Side-chain chemistry of a minibinder for a bacterial anti-sigma factor antagonist

How does a small protein cover a surface where oily side chains lie among polar and charged ones? Burying the first kind is usually favorable, while burying the others costs them their contact with water. The target, a bacterial anti-sigma factor antagonist, poses this problem across a patch of helices and loops. An 86-residue minibinder meets it with several strands, a loop and a helix.

Target sequence: MSVKANVRNDEETIEIEVSGRFDFNVHREFREAYENIDQKIEHPKYIINLGGTDYMDSSALGMLLLLREYAGGNGANIAITKCREEIKEILNISNFHLLFNVESVTH

Starting binder sequence: SMRKTNIDLTLKSGETVHTEGFFLPLEKVDENTDEGIAFVIYGKILYILKAIVDKDNNVVEIISKGELPDPDVDELEEMLEEVANQ

In silico complex, binder last:
Amino acid sequence: MSVKANVRNDEETIEIEVSGRFDFNVHREFREAYENIDQKIEHPKYIINLGGTDYMDSSALGMLLLLREYAGGNGANIAITKCREEIKEILNISNFHLLFNVESVTH
Amino acid sequence: SMRKTNIDLTLKSGETVHTEGFFLPLEKVDENTDEGIAFVIYGKILYILKAIVDKDNNVVEIISKGELPDPDVDELEEMLEEVANQ
Repeated sequence: MSVKANVRNDEETIEIEVSGRFDFNVHREFREAYENIDQKIEHPKYIINLGGTDYMDSSALGMLLLLREYAGGNGANIAITKCREEIKEILNISNFHLLFNVESVTH
Repeated sequence: SMRKTNIDLTLKSGETVHTEGFFLPLEKVDENTDEGIAFVIYGKILYILKAIVDKDNNVVEIISKGELPDPDVDELEEMLEEVANQ
């Protein structure tokens, strides 16, 4: 049980939770999580909840970039939340705070 | 949208390599240049660059450079190709 998606109560926010390893083995699950939302939301906010994620590598960065392009590129509204320290460091090194709203990666 | 770019990348050895990267524009600097993030995969290292790229897809300035040695860089490259081809 690696990737779960749900529409939040505001019906404008899609939360995707990644549990365990965020690596290439979950790429299809992750893509399906945002592509297969039954509700028609015109311009959703995405929350990527990594609170259960204990490992992340460069393929996760690629999966996040694919989501961003799907969600409108520079117009995308994506937050990454609840990151553990190791994962915050990867996102910081990659400058992903310029692409995503990264919770707890601040000055 | 992400696009291919040409870059002169200087390695820790001091060697400069001519290679390709994937550039994600974030902001126009002027009519001929964009600022954004470039991703360059070389020698099983992902280089992540805050960069300025011109209208001919050449990196003309590197503002900052980070590195991530990562065993999954080949899979990342395939995903970057997919993003660039959309």

All structures and outcomes here are computed predictions, untested by experiment. Each trial makes one or more swaps in the binder and is compared with the best design so far.

Trial 1. Does p.Gly66Lys damage binding to the target?

Result: It doesn't; predicted binding improves greatly. Glycine, on the binder's fifth strand, only grazes target Ile93, whereas lysine rests against it. Lysine has a long hydrocarbon stem below its charge, which plausibly covers oily surface that glycine leaves open. The swap is carried forward.

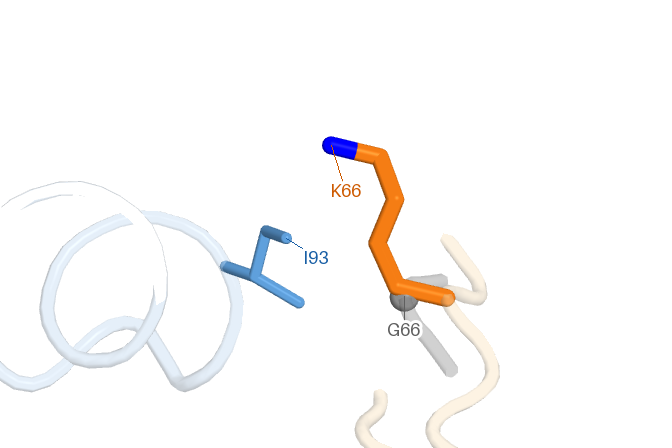
The p.Gly66Lys swap beside target Ile93, with the old residue in gray, the new in orange and the target in blue. Throughout, dashed lines are the polar contacts of just the one model drawn; the discussion ignores those that don't recur across predictions.

Trial 2. Is the p.Leu80Met variant predicted to improve on the best design so far?

Result: No, it is a step backward. Methionine in the binder's helix meets target Leu65 more fully than leucine does, and binder Ile48 reaches target Asn95, but binder Phe39 loses Leu65. The flexible newcomer may simply displace a useful neighbor. Leu80 stays.

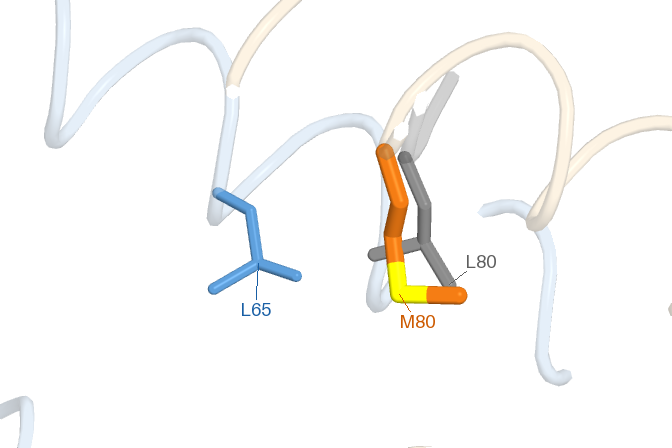
The p.Leu80Met swap beside target Leu65.

Trial 3. After p.Leu24Tyr, does the binder attach better?

Result: No, it is modelled to attach about as before. The ring, on the second strand, keeps leucine's contact with target Leu99 and adds Leu65. However, binder Leu26, Ile37 and Phe39 each lose touch with a target leucine, so gains and losses may cancel. Leu24 stays.

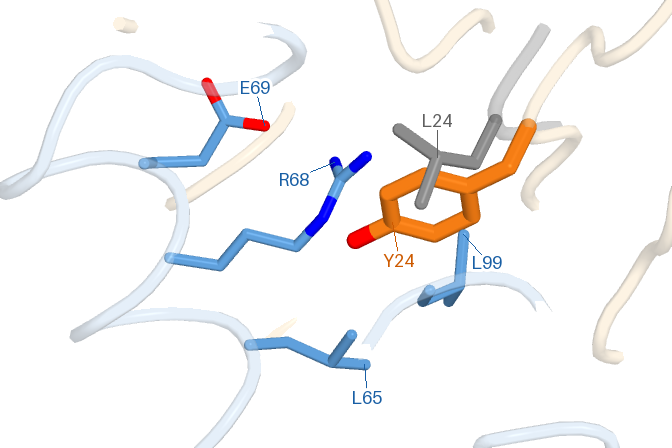
The p.Leu24Tyr swap with target Leu65, Arg68, Glu69 and Leu99.

Trial 4. How is binding affected by p.Ile48Ser together with p.Leu76Phe?

Result: Positively, in the prediction. On the fourth strand, binder Ile48 lies against target Ile93 and Ser94; serine gives up Ile93 but hydrogen-bonds to the Ser94 backbone and to Asn95. In the helix, binder Leu76 meets only target Ser58, while phenylalanine also covers Leu61, Gly62 and Leu65. Binder Lys66 gains a hydrogen bond to the target's Asn92 backbone too. Both swaps appear to suit their surroundings, but this trial cannot divide the credit. Both are carried forward.

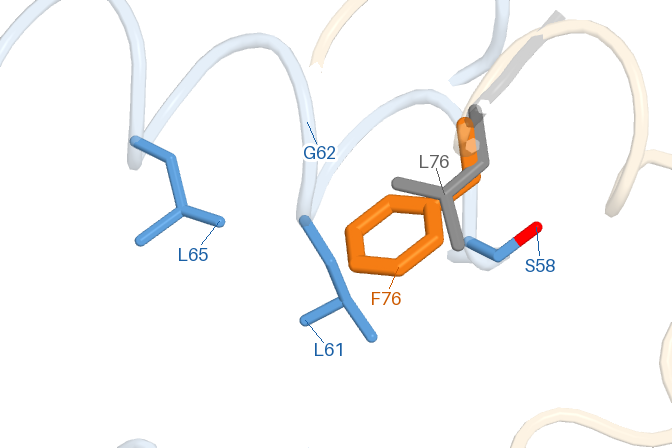
The p.Leu76Phe swap with target Ser58, Leu61, Gly62 and Leu65.

Trial 5. What happens to binding in the p.Asp72Ala variant?

Result: It is predicted to go up. Aspartate in the binder's loop holds a negative charge close to another on target Asp57. Alanine still touches Asp57 and keeps the backbone hydrogen bond to target Ser58, while a hydrogen bond to Ser59 becomes a simple contact. Relief from repulsion probably outweighs that loss. The swap is carried forward.

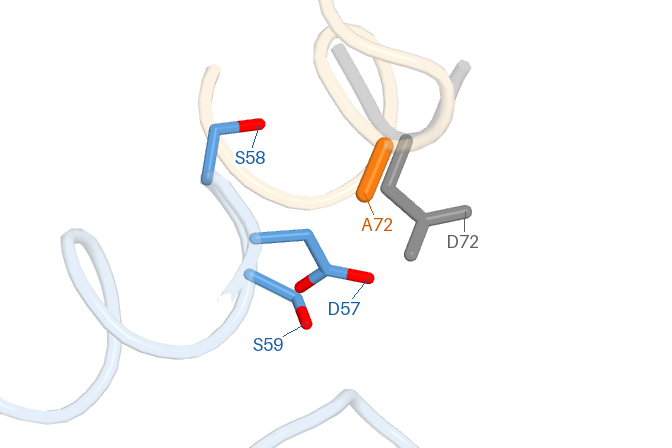
The p.Asp72Ala swap with target Asp57, Ser58 and Ser59.

Trial 6. Is the variant with p.Leu26Asp and p.Phe39Glu going to bind worse?

Result: No, it is expected to bind about equally. On the binder's second and third strands, Asp26 loses leucine's contact with target Leu99, and Glu39 only brushes target Phe96, where the ring had rested. Binder Phe76 now reaches Phe96, which may compensate. Neither swap is kept.

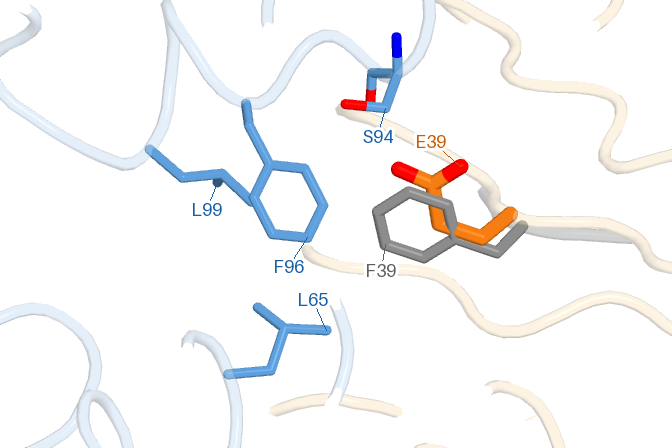
The p.Phe39Glu swap with target Leu65, Ser94, Phe96 and Leu99.

Trial 7. Do p.Leu24Gln and p.Phe39Tyr together damage binding?

Result: They don't; computed binding is stable. Binder Gln24 exchanges contact with target Leu99 for hydrogen bonds to Arg68 and Asn74. Binder Tyr39 exchanges target Phe96 for a hydrogen bond to the Ser94 backbone. Polar contacts seem able to stand in for oily ones here, without advantage. Neither swap is kept.

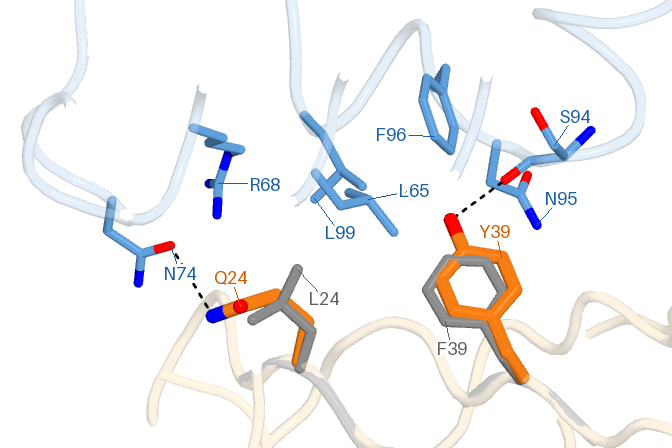
The p.Leu24Gln and p.Phe39Tyr swaps with target residues including Arg68, Asn74, Ser94, Phe96 and Leu99.

Trial 8. Is p.Glu75Tyr predicted to be an improvement?

Result: No, it is roughly equal. Glutamate in the binder's helix already leans on target Phe24, and tyrosine does likewise while adding Ser59. The carbon stem of glutamate may supply all the cover that is useful here. Glu75 stays.

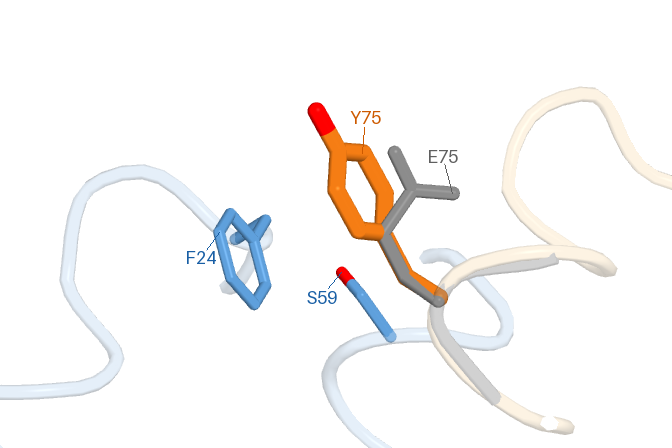
The p.Glu75Tyr swap with target Phe24 and Ser59.

Trial 9. Does the binder attach better after p.Pro25Asn?

Result: No, predicted attachment is about as before. This second-strand position hydrogen-bonds to target Asn74 through its backbone with either residue, which probably explains why the side chain matters little. Pro25 stays.

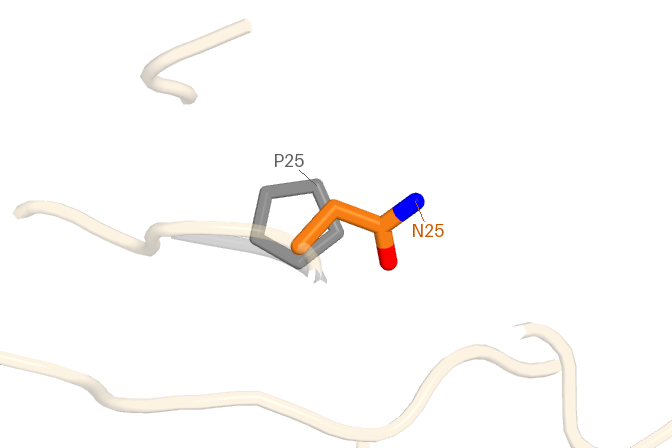
The p.Pro25Asn swap, with no target residue near enough to be drawn.

Trial 10. How is binding affected by p.Ile37Gln with p.Ala72Asn?

Result: Negatively, as modelled. On the third strand, binder Ile37 touches target Asn95 and Leu98; glutamine hydrogen-bonds to Asn95 and shifts from Leu98 to Leu99. In the loop, binder Asn72 adds a hydrogen bond to target Asp57 but leaves Ser59. Binder Lys50 also loses target Leu98, and binder Val73 its backbone bond to target Ser58. The new bonds may not repay these losses and the cost of shedding water, though neither swap can be blamed alone. Both are dropped.

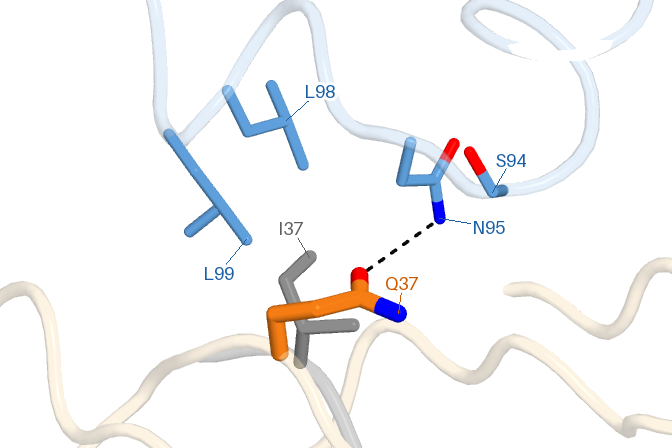
The p.Ile37Gln swap with target Ser94, Asn95, Leu98 and Leu99.

Trial 11. What happens to binding with p.Phe76Leu?

Result: It is predicted to stay put. Leucine in the helix retains target Ser58 and Leu61 but no longer reaches Gly62 or Leu65. The ring's wider reach thus seems dispensable in this setting, hinting that binder Ser48 matters to the gain in trial 4. Phe76 stays.

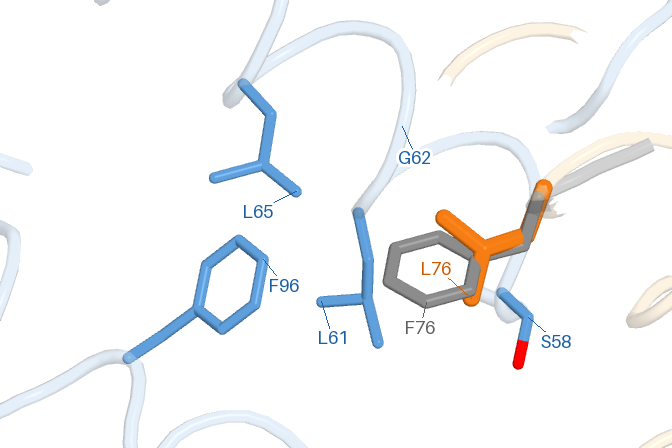
The p.Phe76Leu swap with target Ser58, Leu61, Gly62, Leu65 and Phe96.

Trial 12. Is the p.Phe76Asn variant going to bind worse?

Result: Yes, it is predicted to bind far worse. Asparagine hydrogen-bonds to the target's Ser58 backbone but abandons Leu61, Gly62 and Leu65, and contacts loosen elsewhere. Since leucine is similar in size and is tolerated, the likely trouble is a polar amide on a surface suited to hydrocarbon. The swap is dropped.

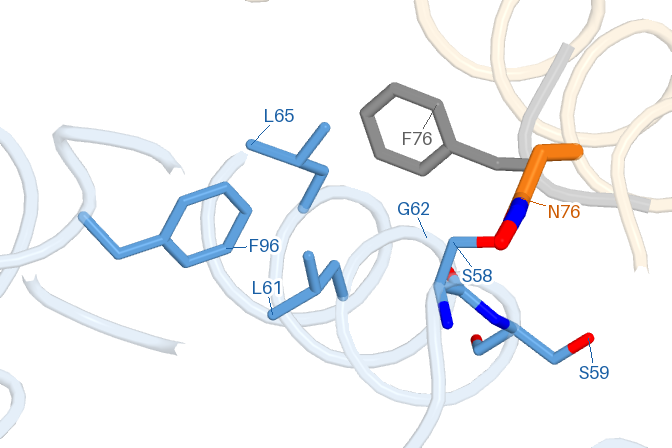
The p.Phe76Asn swap with target residues including Ser58, Leu61, Gly62 and Leu65.

Trial 13. Does combining p.Val73Ile and p.Phe76Tyr damage binding?

Result: It does; predicted binding suffers. In the helix, binder Val73 makes a backbone hydrogen bond to target Ser58, which isoleucine hardly reaches. Tyrosine covers the same target residues as phenylalanine but brings a hydroxyl toward an oily patch. The lost bond, the hydroxyl or both could be responsible. Neither swap is kept.

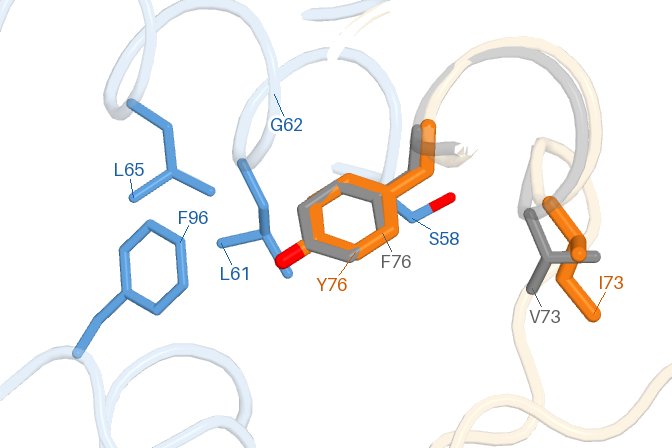
The p.Val73Ile and p.Phe76Tyr swaps with target Ser58, Leu61, Gly62, Leu65 and Phe96.

Trial 14. Is p.Pro25Ser predicted to improve on the best design so far?

Result: No, the two are roughly equal. Serine preserves the backbone hydrogen bond to target Asn74, as asparagine does, supporting the idea that this strand position works through its main chain. Pro25 stays.

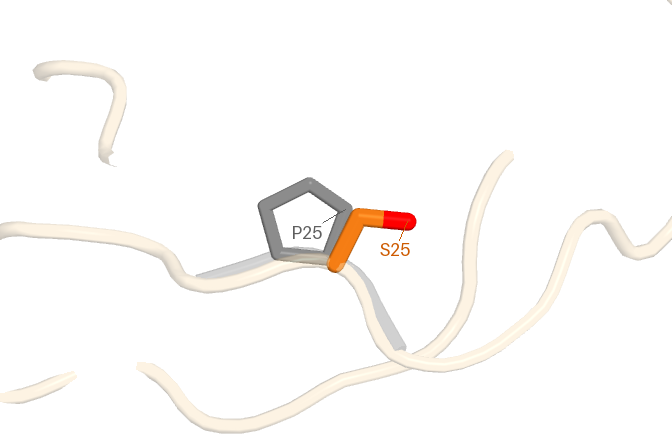
The p.Pro25Ser swap, with no target residue close enough to appear.

Trial 15. After p.Lys66Asn, does the binder attach better?

Result: No, it is expected to attach about as before. Asparagine keeps the fifth strand against target Ile93 and hydrogen-bonds to that residue's backbone, whereas lysine bonds to the backbone of target Asn92. Reaching this stretch appears to matter more than carrying a positive charge. Lys66 stays.

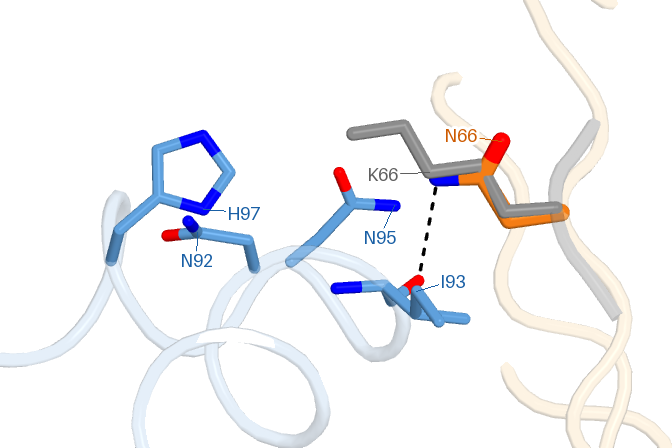
The p.Lys66Asn swap with target Asn92, Ile93, Asn95 and His97.

Trial 16. How is binding affected by p.Leu68Phe with p.Glu82Tyr?

Result: Hardly at all, by prediction. On the fifth strand, binder Phe68 extends leucine's contact with target Ile93 to Ser58, Leu61 and Ile90. In the helix, binder Tyr82 keeps target Leu66 but forfeits the salt bridge to Arg31, and binder Val83 loses target Leu65 and Leu66. A gain in one place may offset a loss in the other. Neither swap is kept.

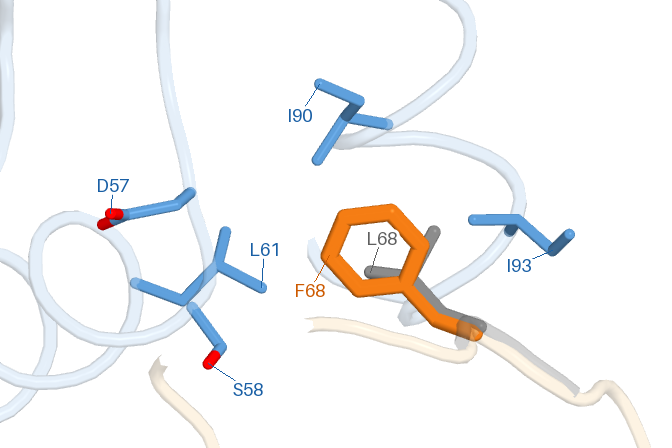
The p.Leu68Phe swap with target Asp57, Ser58, Leu61, Ile90 and Ile93.

Trial 17. What happens to binding in the p.Asp70Glu variant?

Result: It is modelled to hold steady. Aspartate in the binder's loop touches target Asp57 and hydrogen-bonds to both the backbone and side chain of Ser58. The longer glutamate bonds to target Tyr55 instead. That bond, with fresh contacts from binder Phe39, Leu68 and Val73, may make up the difference. Asp70 stays.

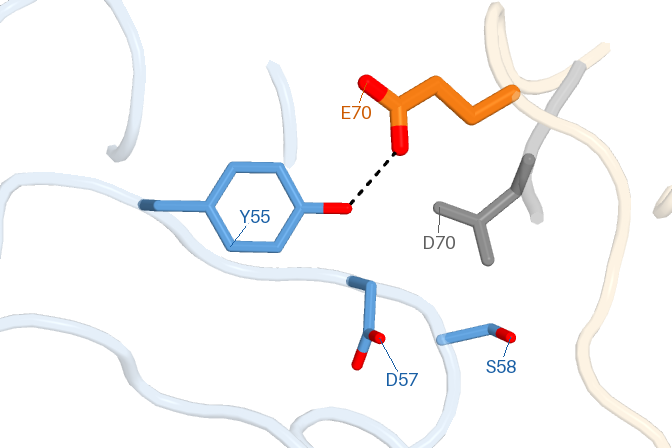
The p.Asp70Glu swap with target Tyr55, Asp57 and Ser58.

Trial 18. Is the p.Pro71Leu variant going to bind worse?

Result: No, computed binding is about equal. Proline in the binder's loop only skims target Tyr55, and leucine finds no lasting partner, so little seems to be at stake here. Pro71 stays.

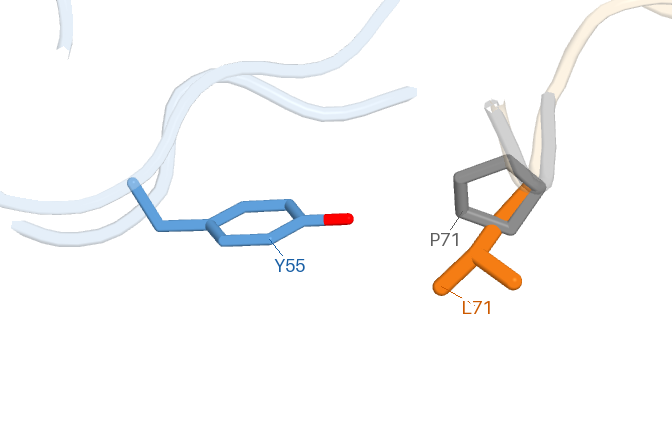
The p.Pro71Leu swap near target Tyr55.

Trial 19. Do p.Lys66Ala and p.Phe76Ile together damage binding?

Result: They do; predicted binding suffers. Alanine on the fifth strand loses the hydrogen bond to the target's Asn92 backbone and most of the contact with Ile93. Isoleucine in the helix keeps target Ser58, Leu61 and Gly62 but misses Leu65. The earlier results with binder Gly66 and Leu76 point toward alanine as the cause, but isoleucine branches near the backbone and could also fit poorly. Both swaps are dropped.

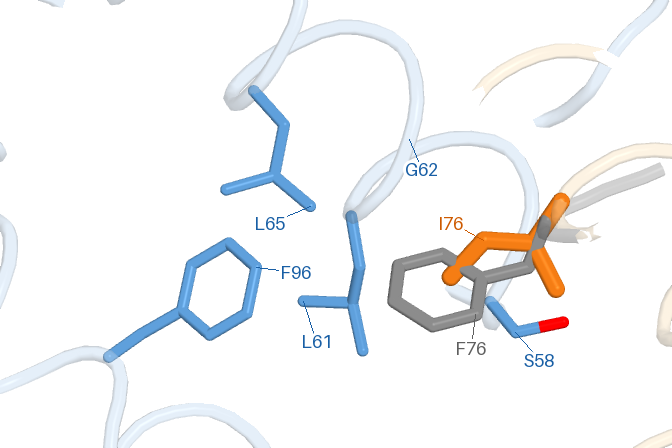
The p.Phe76Ile swap with target Ser58, Leu61, Gly62, Leu65 and Phe96.

The best design overall is that of trial 5, carrying p.Gly66Lys, p.Ile48Ser, p.Leu76Phe and p.Asp72Ala. It ranks far above the start, and its interface is predicted with confidence.

Final binder sequence: SMRKTNIDLTLKSGETVHTEGFFLPLEKVDENTDEGIAFVIYGKILYSLKAIVDKDNNVVEIISKKELPDPAVDEFEEMLEEVANQ

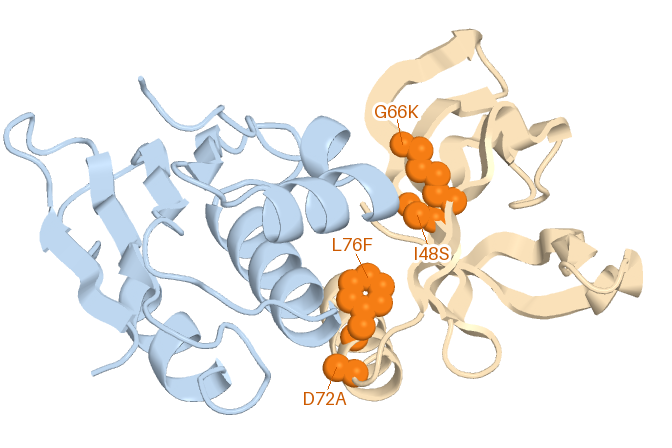
The whole final complex, with the target in pale blue, the binder in pale orange and side chains that differ from the start as orange spheres.

For this target, the predictions favor a hydrophobic side chain, phenylalanine or leucine, at binder position 76, facing target Ser58 and Leu61. At binder position 66 they favor a residue that reaches target Ile93 and can hydrogen-bond to the nearby backbone, as lysine and asparagine do. Small, neutral alanine suits binder position 72 beside target Asp57. Binder Ser48 appears to suit target Ser94 and Asn95, although it is never tested alone.

The modelled interface also includes binder Met79 and Val83 on the oily surface around target Leu66, and binder Glu82 paired with target Arg31, but no trial isolates their worth. Binder positions 24, 25, 26, 39, 70, 71 and 75 tolerate the swaps tried, some only tested in pairs.

The predictions argue against asparagine at binder position 76, glycine at 66, aspartate at 72 and methionine at 80. They give no automatic reward for an extra contact or hydrogen bond, and favor keeping the patch around target Leu61 under hydrocarbon cover while preserving the contacts of neighboring residues.